Mutations in a minibinder directed at a Nostocales diguanylate cyclase

Target, a diguanylate cyclase with a GAF sensor from Nostocales: MERLLIVSQKLSQQRNLEKAIEIVQRAAREITGADGAAFVLRDNGFCYYVDEDSIAPLWKGQRFPIHVSVSGWVISNAQVAIVEDITHDERVNFHKYKNTFVKSMIEVPIGTEEPVGAIGCYWQELHQPTAEKVKLLQFLAETTAIAMENINQSSDLERQLRDRTIALEAANIRLQQEIVERKAAEAKVRRLSLTDELTGLHNRRGFFILAEQQLRLIQRSRTTASILFIALEHLKYINDSFGREAGDDAIVALASILKRSLRTSDTIGRLEGNKFIILTQGNDPGCEVIQQRLNAAIHKFNQTQNQLFELEITIGVQAFEPSQPLSLDDLVTLAHMHMNQRQRAKQAYHH

Starting minibinder, 84 residues: NKRLERMLRRLQRLAGILRADPSDEDAQEELDDAWDEFKEVINNGEYDEYDDDEMDMLDEQMGIAVPLVIAAKRDVAARAAADN

Backbone model:
């Protein structure tokens, strides 16, 4: 009993069928006192004698039709076979046993409902086993069936895990490559954006790129130009009083007025929020004609449009002369400064 | 003294140095740095700390300092052209 518990523990730890068979064969002989033991597997209508532990050679490595062996009978009927004398049992094929030491045998099925094999124990003398020995051998066979099933399931799971790990690693590499490509494409689109989405005017980047190019041409031709810096007044009040959509409508309305009031050769941008900027070429350094035109267009808008708000702007101006050592950034700052001064002067006047 | 007031005094001083000697490379670098800082103040609206009377005074100071900076930049450019 204690020895069979040790064997059962050893079998439960096996992941290799060959080692499990070695353990089972040795245990079968120790339990029964048999002169030989064989481990038999069913193989498509045949009994395959996989291995043996015996005083003399039996059938190791041989295959027999399932109907010609006692092992085959045990597998087919899922029953113990006790053969006390091989000369007096109709299940025994004398020719298989004739040239062996076997005079008696016990064979037990591995598995209860559909046996996958059998354990055979063989004696060189006539032998009647005790009921206890038969029960112990049957328990060994039941333990063997469980161990074989665990070995199969463990091997299948390990294969599945390996295959899935390989697939996951490949998918991860592919996803990382797609992320890099997507980010590069997004950066290219962002770099090419030169337009303010709300107004369709150039944004800050688009304005400065085009205005730099235009100033180089103006400088080479030795003509004059001006920067107009424009603030749309009261945008916060419009947003707070009438909602963000009304503020956006005011911005769009001013953008439309600028487009209609200026020439196609003029460069027009919206820098941010309520700020607009123009580069215009011409011999009007105060830009009085352009300012009068813009103010007239705004006045007409305020009188004739059915809107919740009125437009009001403040304009700062900075002339560009070809002999000046001023950058576009300098000119924009000076125009902004002039706009700020005019804006402050308006506030002082109204009080 | 407040930040913008100090910046304007610095601009005026550096412009004066460069108008006296347009070849002064150290003063040119200092003026360029001070001018860039001033432009950031104007572009970002970093003068909210001043009341109306203070802003009127600062407008007068800008009306003095800014033309001097432009003249100094013109003198430096004219000197560089003559050296070529």
């Amino acid at each position: 009993m204690e020895r069979l518990l040790i064997v059962s523990q050893k079998l439960s730890q096996q992941r290799n069928l060959e080692k499990a068979i070695e353990i089972v064969q040795r245990a079968a002989r120790e339990i029964t006192g048999a002169d030989g033991a064989a481990f038999v597997l069913r193989d498509n209508g045949f009994c395959y004698y996989v291995d043996e532990d015996s005083i003399a050679p039996l059938w190791k490595g041989q295959r027999f039709p399932i109907h010609v062996s006692v092992s085959g009978w045990v597998i087919s009927n899922a029953q113990v076979a006790i053969v006390e004398d091989i000369t007096h049992d109709e299940r025994v094929n004398f020719h298989k046993y004739k040239n062996t030491f076997v005079k008696s045998m016990i064979e037990v099925p591995i598995g209860t409902e559909e046996p996958v094999g059998a354990i055979g124990c063989y004696w060189q003398e006539l032998h009647q086993p005790t009921a206890e020995k038969v029960k112990l051998l049957q328990f060994l066979a039941e333990t063997t069936a469980i161990a074989m099933e665990n070995i199969n399931q463990s091997s299948d799971l390990e294969r599945q895990l390996r295959d899935r790990t390989i697939a996951l690693e490949a998918a991860n590499i592919r996803l990382q490559q797609e992320i890099v490509e997507r980010k590069a494409a997004e950066a290219k689109v962002r770099r090419l954006s030169l337009t303010d989405e709300l107004t369709g005017l150039h944004n800050r980047r688009g304005f400065f790129i085009l205005a730099e190019q235009q100033l180089r041409l103006i400088q080479r031709s030795r003509t004059t130009a001006s920067i107009l810096f424009i603030a749309l007044e009261h945008l916060k009040y419009i947003n707070d009083s009438f909602g963000r959509e009304a503020g956006d409508d005011a911005i769009v309305a001013l953008a439309s007025i600028l487009k209609r009031s200026l020439r196609t050769s003029d460069t027009i941008g919206r820098l941010e929020g309520n700020k607009f900027i123009i580069l215009t070429q011409g011999n009007d350094p105060g830009c009085e004609v352009i300012q009068q035109r813009l103010n007239a267009a705004i006045h007409k808008f305020n009188q004739t449009q059915n809107q919740l708000f009125e437009l009001e702007i403040t304009i700062g101006v900075q002339a560009f002369e070809p002999s000046q050592p001023l950058s576009l950034d300098d000119l924009v700052t000076l125009a902004h400064m002039h706009m700020n001064q005019r804006q402050r002067a308006k506030q002082a006047y109204h009080h | 003294n407040k930040r913008l007031e100090r910046m304007l005094r610095r601009l005026q001083r550096l412009a004066g140095i460069l108008r006296a000697d347009p070849s002064d490379e150290d003063a040119q670098e200092e003026l360029d740095d001070a001018w860039d800082e001033f432009k950031e103040v104007i572009n970002n609206g970093e003068y909210d700390e001043y009341d109306d009377d203070e802003m009127d005074m600062l407008d007068e100071q800008m009306g003095i300092a800014v033309p001097l900076v432009i003249a100094a930049k013109r003198d430096v450019a004219a000197r560089a052209a003559a050296d070529n």

The site comprised a target loop, S323 to L326, and a helical surface running from the acidic D329 and D330, past the hydrophobic L334 and M337, to the basic R344. All structures and outcomes described here were computed, and none was tested experimentally.

On helix 2 of the starting binder, W35 hydrogen-bonded to target D330, K39 formed salt bridges with D329 and D330, F38 rested on M337, and I42 lay against T333, H336 and M337. The binder's loop residue Y47 hydrogen-bonded to target N340. On binder helix 3, M55 and D59 met target R344, M62 and V66 covered M337, and R74 reached P325. Each variant was made from, and compared with, the best design so far, called the reference.

The first variant, F to L at position 38 and M to I at position 62, was a far poorer predicted binder. L38 still touched target M337, but I62 made no lasting contact. New contacts formed elsewhere, while binder I42 left T333 and Y47 lost its bond to N340. The shorter side chains probably enclosed M337 less well, although their effects were not separated.

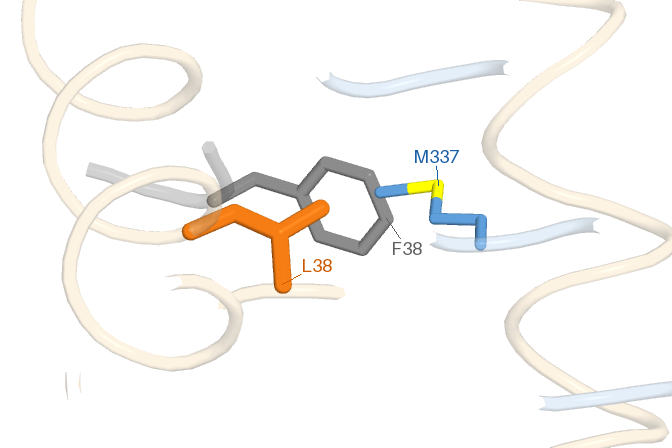
F to L at position 38 beside target M337, with the old side chain in gray, the new one in orange and the target in blue. Dashes in these pictures mark polar contacts in a single prediction; some don't hold up in repeat predictions, and the text doesn't count them.

Changing N to P at position 43 and R to I at position 74 had a strongly negative predicted effect. Binder N43 had only grazed target T333 and H336, whereas P43 sat against H336, and position 74 moved from P325 to Q324. The same I42 and Y47 contacts disappeared. Proline lacks a backbone amide hydrogen and may have distorted helix 2.

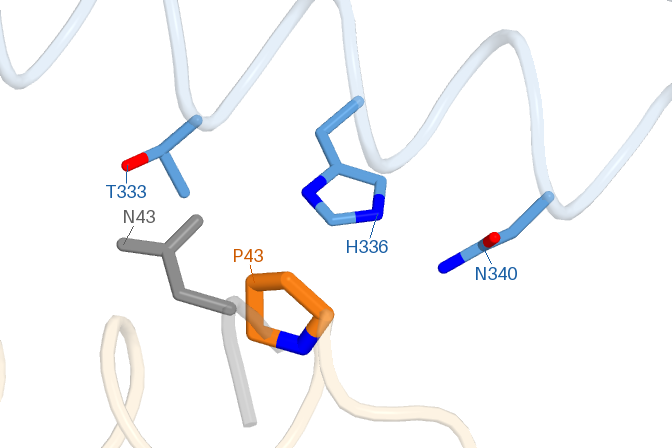
N to P at position 43, with target T333, H336 and N340.

With K to S at position 39 and N to Y at position 43, the design was far inferior by the score. S39 hydrogen-bonded to target T333, but the salt bridges to D329 and D330 were gone. Y43 bonded to target R204, outside the original site, and the binder shifted. Either the lost charge pairing or the bulky tyrosine could have been responsible.

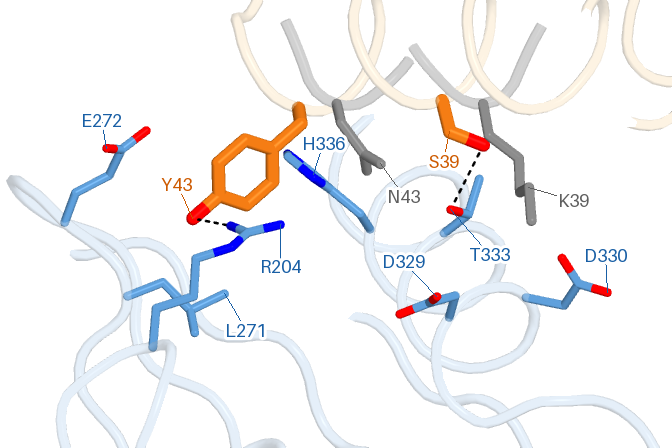
K to S at position 39 and N to Y at position 43, with target residues including R204, D329, D330 and T333.

The variant carrying W to R at position 35 and K to E at position 73 was expected to be a much weaker binder. In the reference, W35 bonded to target D330 and K73 brushed P325 and L326. The variant could not be placed reliably, so its contacts were unknown. Losing the indole ring or adding negative charge near an acidic surface might each have been costly.

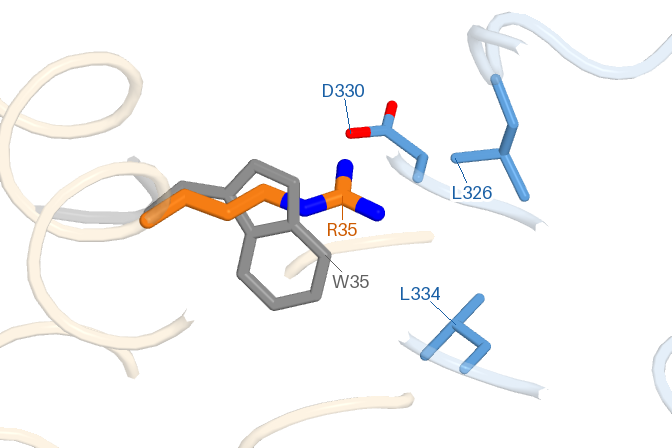
W to R at position 35, overlaid on the reference pose, with target L326, D330 and L334.

Mutating K to Y at position 73 and R to I at position 74 left the prediction essentially unchanged, and the reference was retained. Y73 scarcely reached target P325, while I74 leaned on it as the arginine had. Neither positive charge appeared essential. This tolerance of I74 also pointed to P43 as the likelier problem in the second variant.

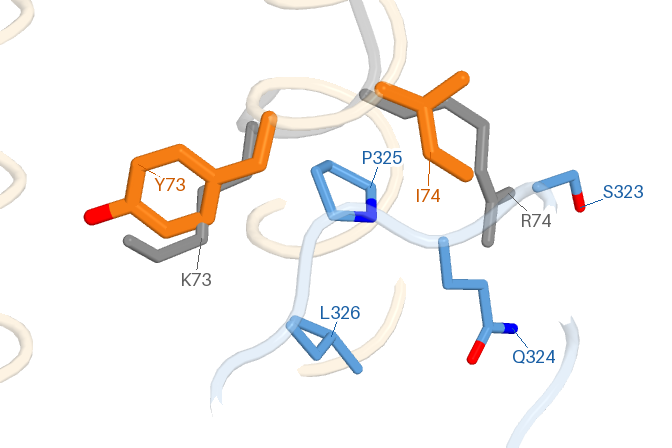
K to Y at position 73 and R to I at position 74, with target S323 to L326.

Next, G to N at position 63 and K to M at position 73 gave a better predicted binder, which became the reference. Where glycine had made no stable contact, N63 hydrogen-bonded to target Q341. M73, like the lysine, only skimmed P325 and L326, and binder W35 gained contact with target L334. Pairing two amide side chains was a plausible source of the gain, but neither mutation was tested alone.

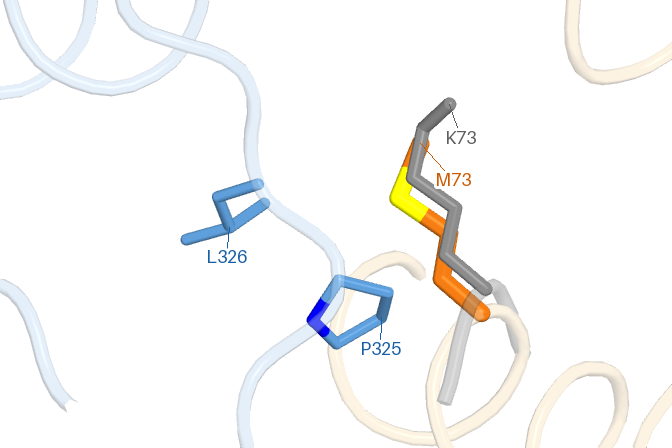
K to M at position 73, with target P325 and L326.

The predicted effect of K to H at position 39 and I to T at position 42 was strongly negative. No dependable arrangement of the complex emerged. Histidine, shorter and mostly neutral, would be a poor replacement for lysine against target D329 and D330. Threonine would offer less nonpolar surface to T333, H336 and M337.

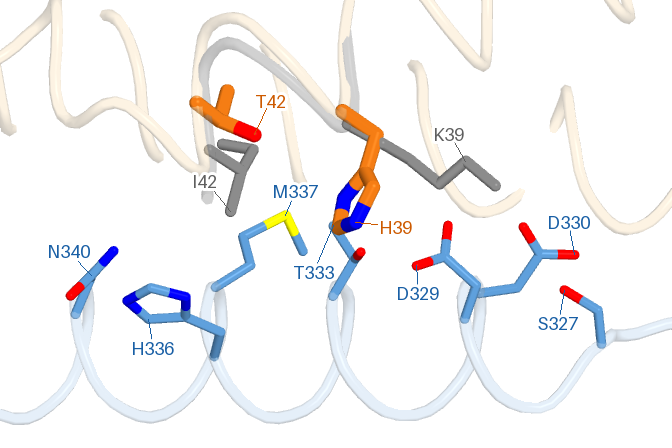
K to H at position 39 and I to T at position 42, overlaid on the reference pose, with target residues including D329, D330, T333, H336 and M337.

A variant combining K to L at position 39, R to V at position 74 and A to S at position 77 was also far inferior by the score. Its position on the target was uncertain. Binder R74 and A77 had made only glancing contact with target P325, so the loss of the K39 salt bridges seemed the likeliest cause.

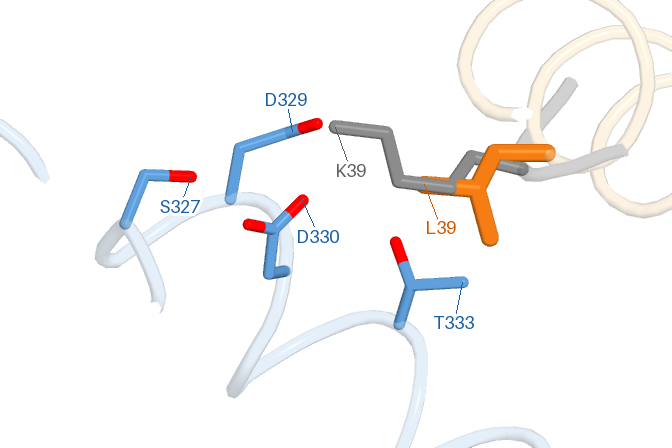
K to L at position 39, overlaid on the reference pose, with target S327, D329, D330 and T333.

Together, M to I at position 7, D to A at position 56 and R to T at position 74 were superior by the score, and all were carried forward. Positions 7 and 56 had no persistent target contact before or after, and T74 lightly touched target S323 and Q324 as well as P325. Elsewhere, binder V66 gained contact with L334, and I70 with Q324. Helix 3 may have settled more closely, but the contacts did not reveal which mutation mattered.

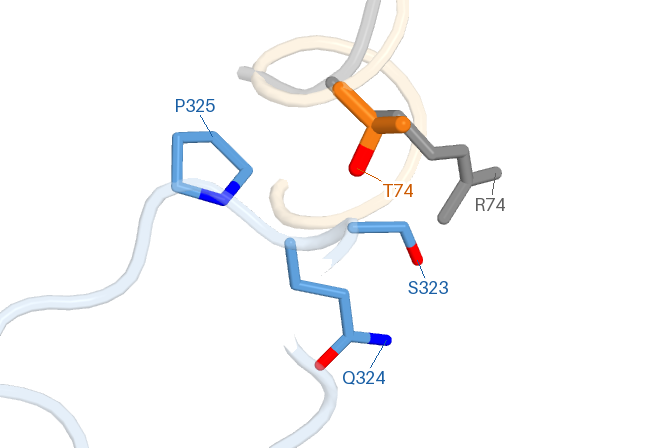
R to T at position 74, with target S323, Q324 and P325.

Changing K to R at position 39 and I to Y at position 70 produced a poorer predicted binder. R39 kept the salt bridge to target D330 but merely lay against D329. Y70 added P325 to the contacts that isoleucine had made with Q324 and L326, while binder A77 lost its hold on P325. Arginine may have fitted the acidic pair less well, or the tyrosine ring may have crowded the loop.

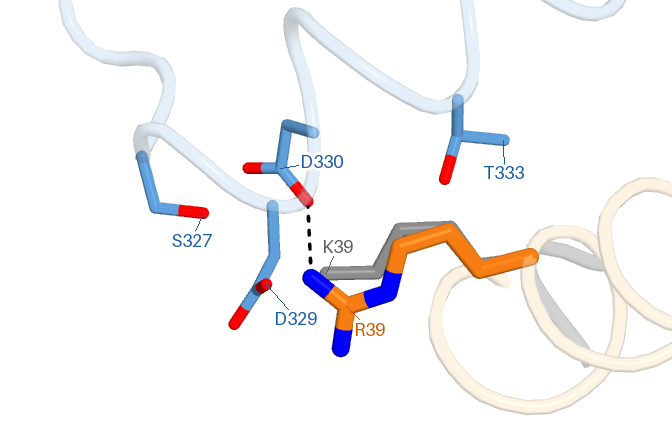
K to R at position 39, with target S327, D329, D330 and T333.

For N to R at position 43 with M to P at position 62, the predicted effect was large and negative. In the reference, N43 by then hydrogen-bonded to target T333, and M62 lay on M337. The variant yielded no trustworthy pose. Proline probably disturbed helix 3 besides removing the methionine contact, although the arginine could also have contributed.

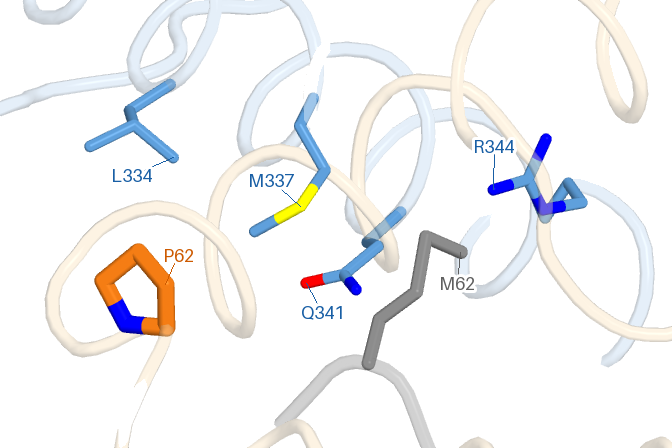
M to P at position 62, overlaid on the reference pose, with target L334, M337, Q341 and R344.

A much weaker binder was expected from W to L at position 35 and T to I at position 74. The complex could not be modelled with confidence. Binder W35 had both bonded to target D330 and covered L334, and a leucine side chain cannot donate a hydrogen bond. Because I74 had been tolerated in an earlier background, the tryptophan was the more probable loss.

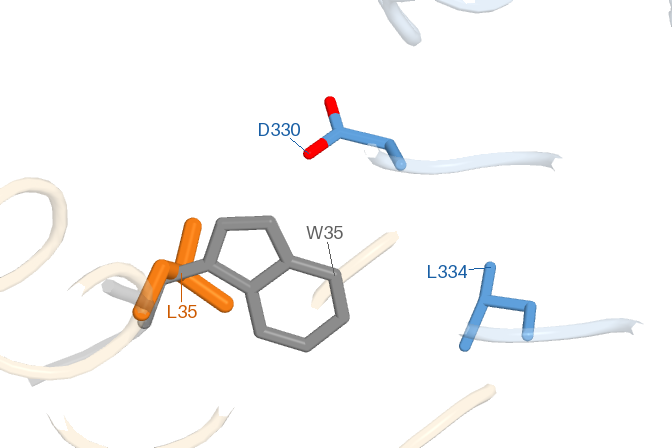
W to L at position 35, overlaid on the reference pose, with target D330 and L334.

The variant with K to L at position 39, D to Q at position 59 and N to T at position 63 was a far poorer predicted binder. It too lacked a reliable placement. The mutations removed the charges that had paired with target D329, D330 and R344, along with the amide that had bonded to Q341. Any of these losses might have contributed.

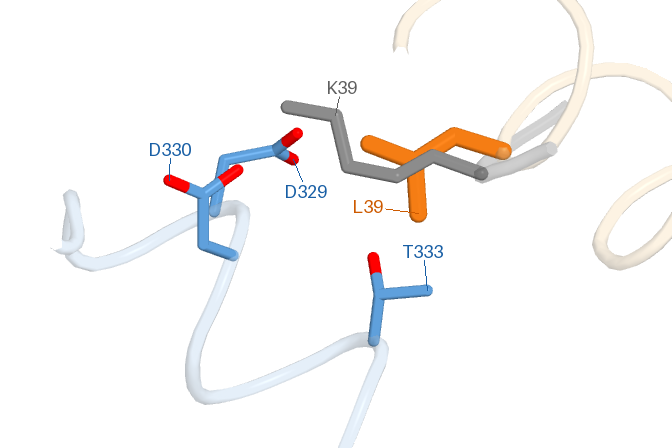
K to L at position 39, overlaid on the reference pose, with target D329, D330 and T333.

Combining K to R at position 39, I to A at position 42 and M to Q at position 55 gave a design inferior by the score. R39 again formed a salt bridge only with target D330, A42 kept M337 but lost T333 and H336, and Q55 stayed against R344. Binder N43 and Y47 gained contacts with H336 and N340, but W35 left L334, and F38 and V66 left M337. The hydrophobic center of the interface appeared to have loosened.

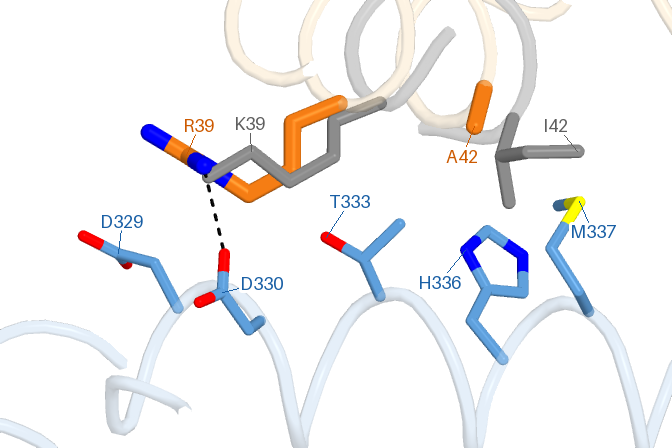
K to R at position 39 and I to A at position 42, with target D329, D330, T333, H336 and M337.

The best design was the ninth variant, which differed from the start by I7, A56, N63, M73 and T74. It was a far better predicted binder than the starting design, and its interface was modelled with confidence.

Final sequence: NKRLERILRRLQRLAGILRADPSDEDAQEELDDAWDEFKEVINNGEYDEYDDDEMAMLDEQMNIAVPLVIAAMTDVAARAAADN

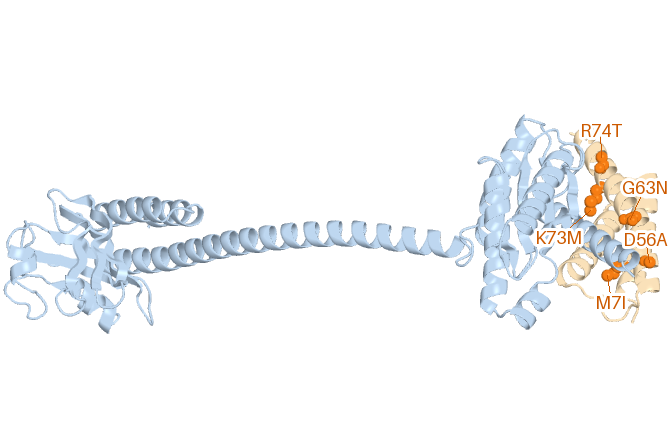
The final complex, with the target in pale blue, the binder in pale orange and the side chains that differ from the start as orange spheres.

Overall, the predictions favored a hydrophobic center flanked by complementary charges. Binder F38, I42, M62 and V66 surrounded target M337 with nonpolar side chains, while W35 supplied both a ring for L334 and a hydrogen bond for D330. At one end, lysine at position 39 paired with target D329 and D330. Every variant that replaced it fared worse, even with arginine, though each carried other mutations. At the other end, the acidic binder D59 and neighboring M55 engaged target R344. Asparagines at binder positions 43 and 63 provided neutral hydrogen bonds to T333 and Q341.

Along the target loop, the favored design used the nonpolar I70, M73 and A77, and position 74 did not appear to need a charge. The predictions argued against prolines in the contacting helices, smaller side chains around target M337, replacing binder W35, and removing the charges that faced either end of the site.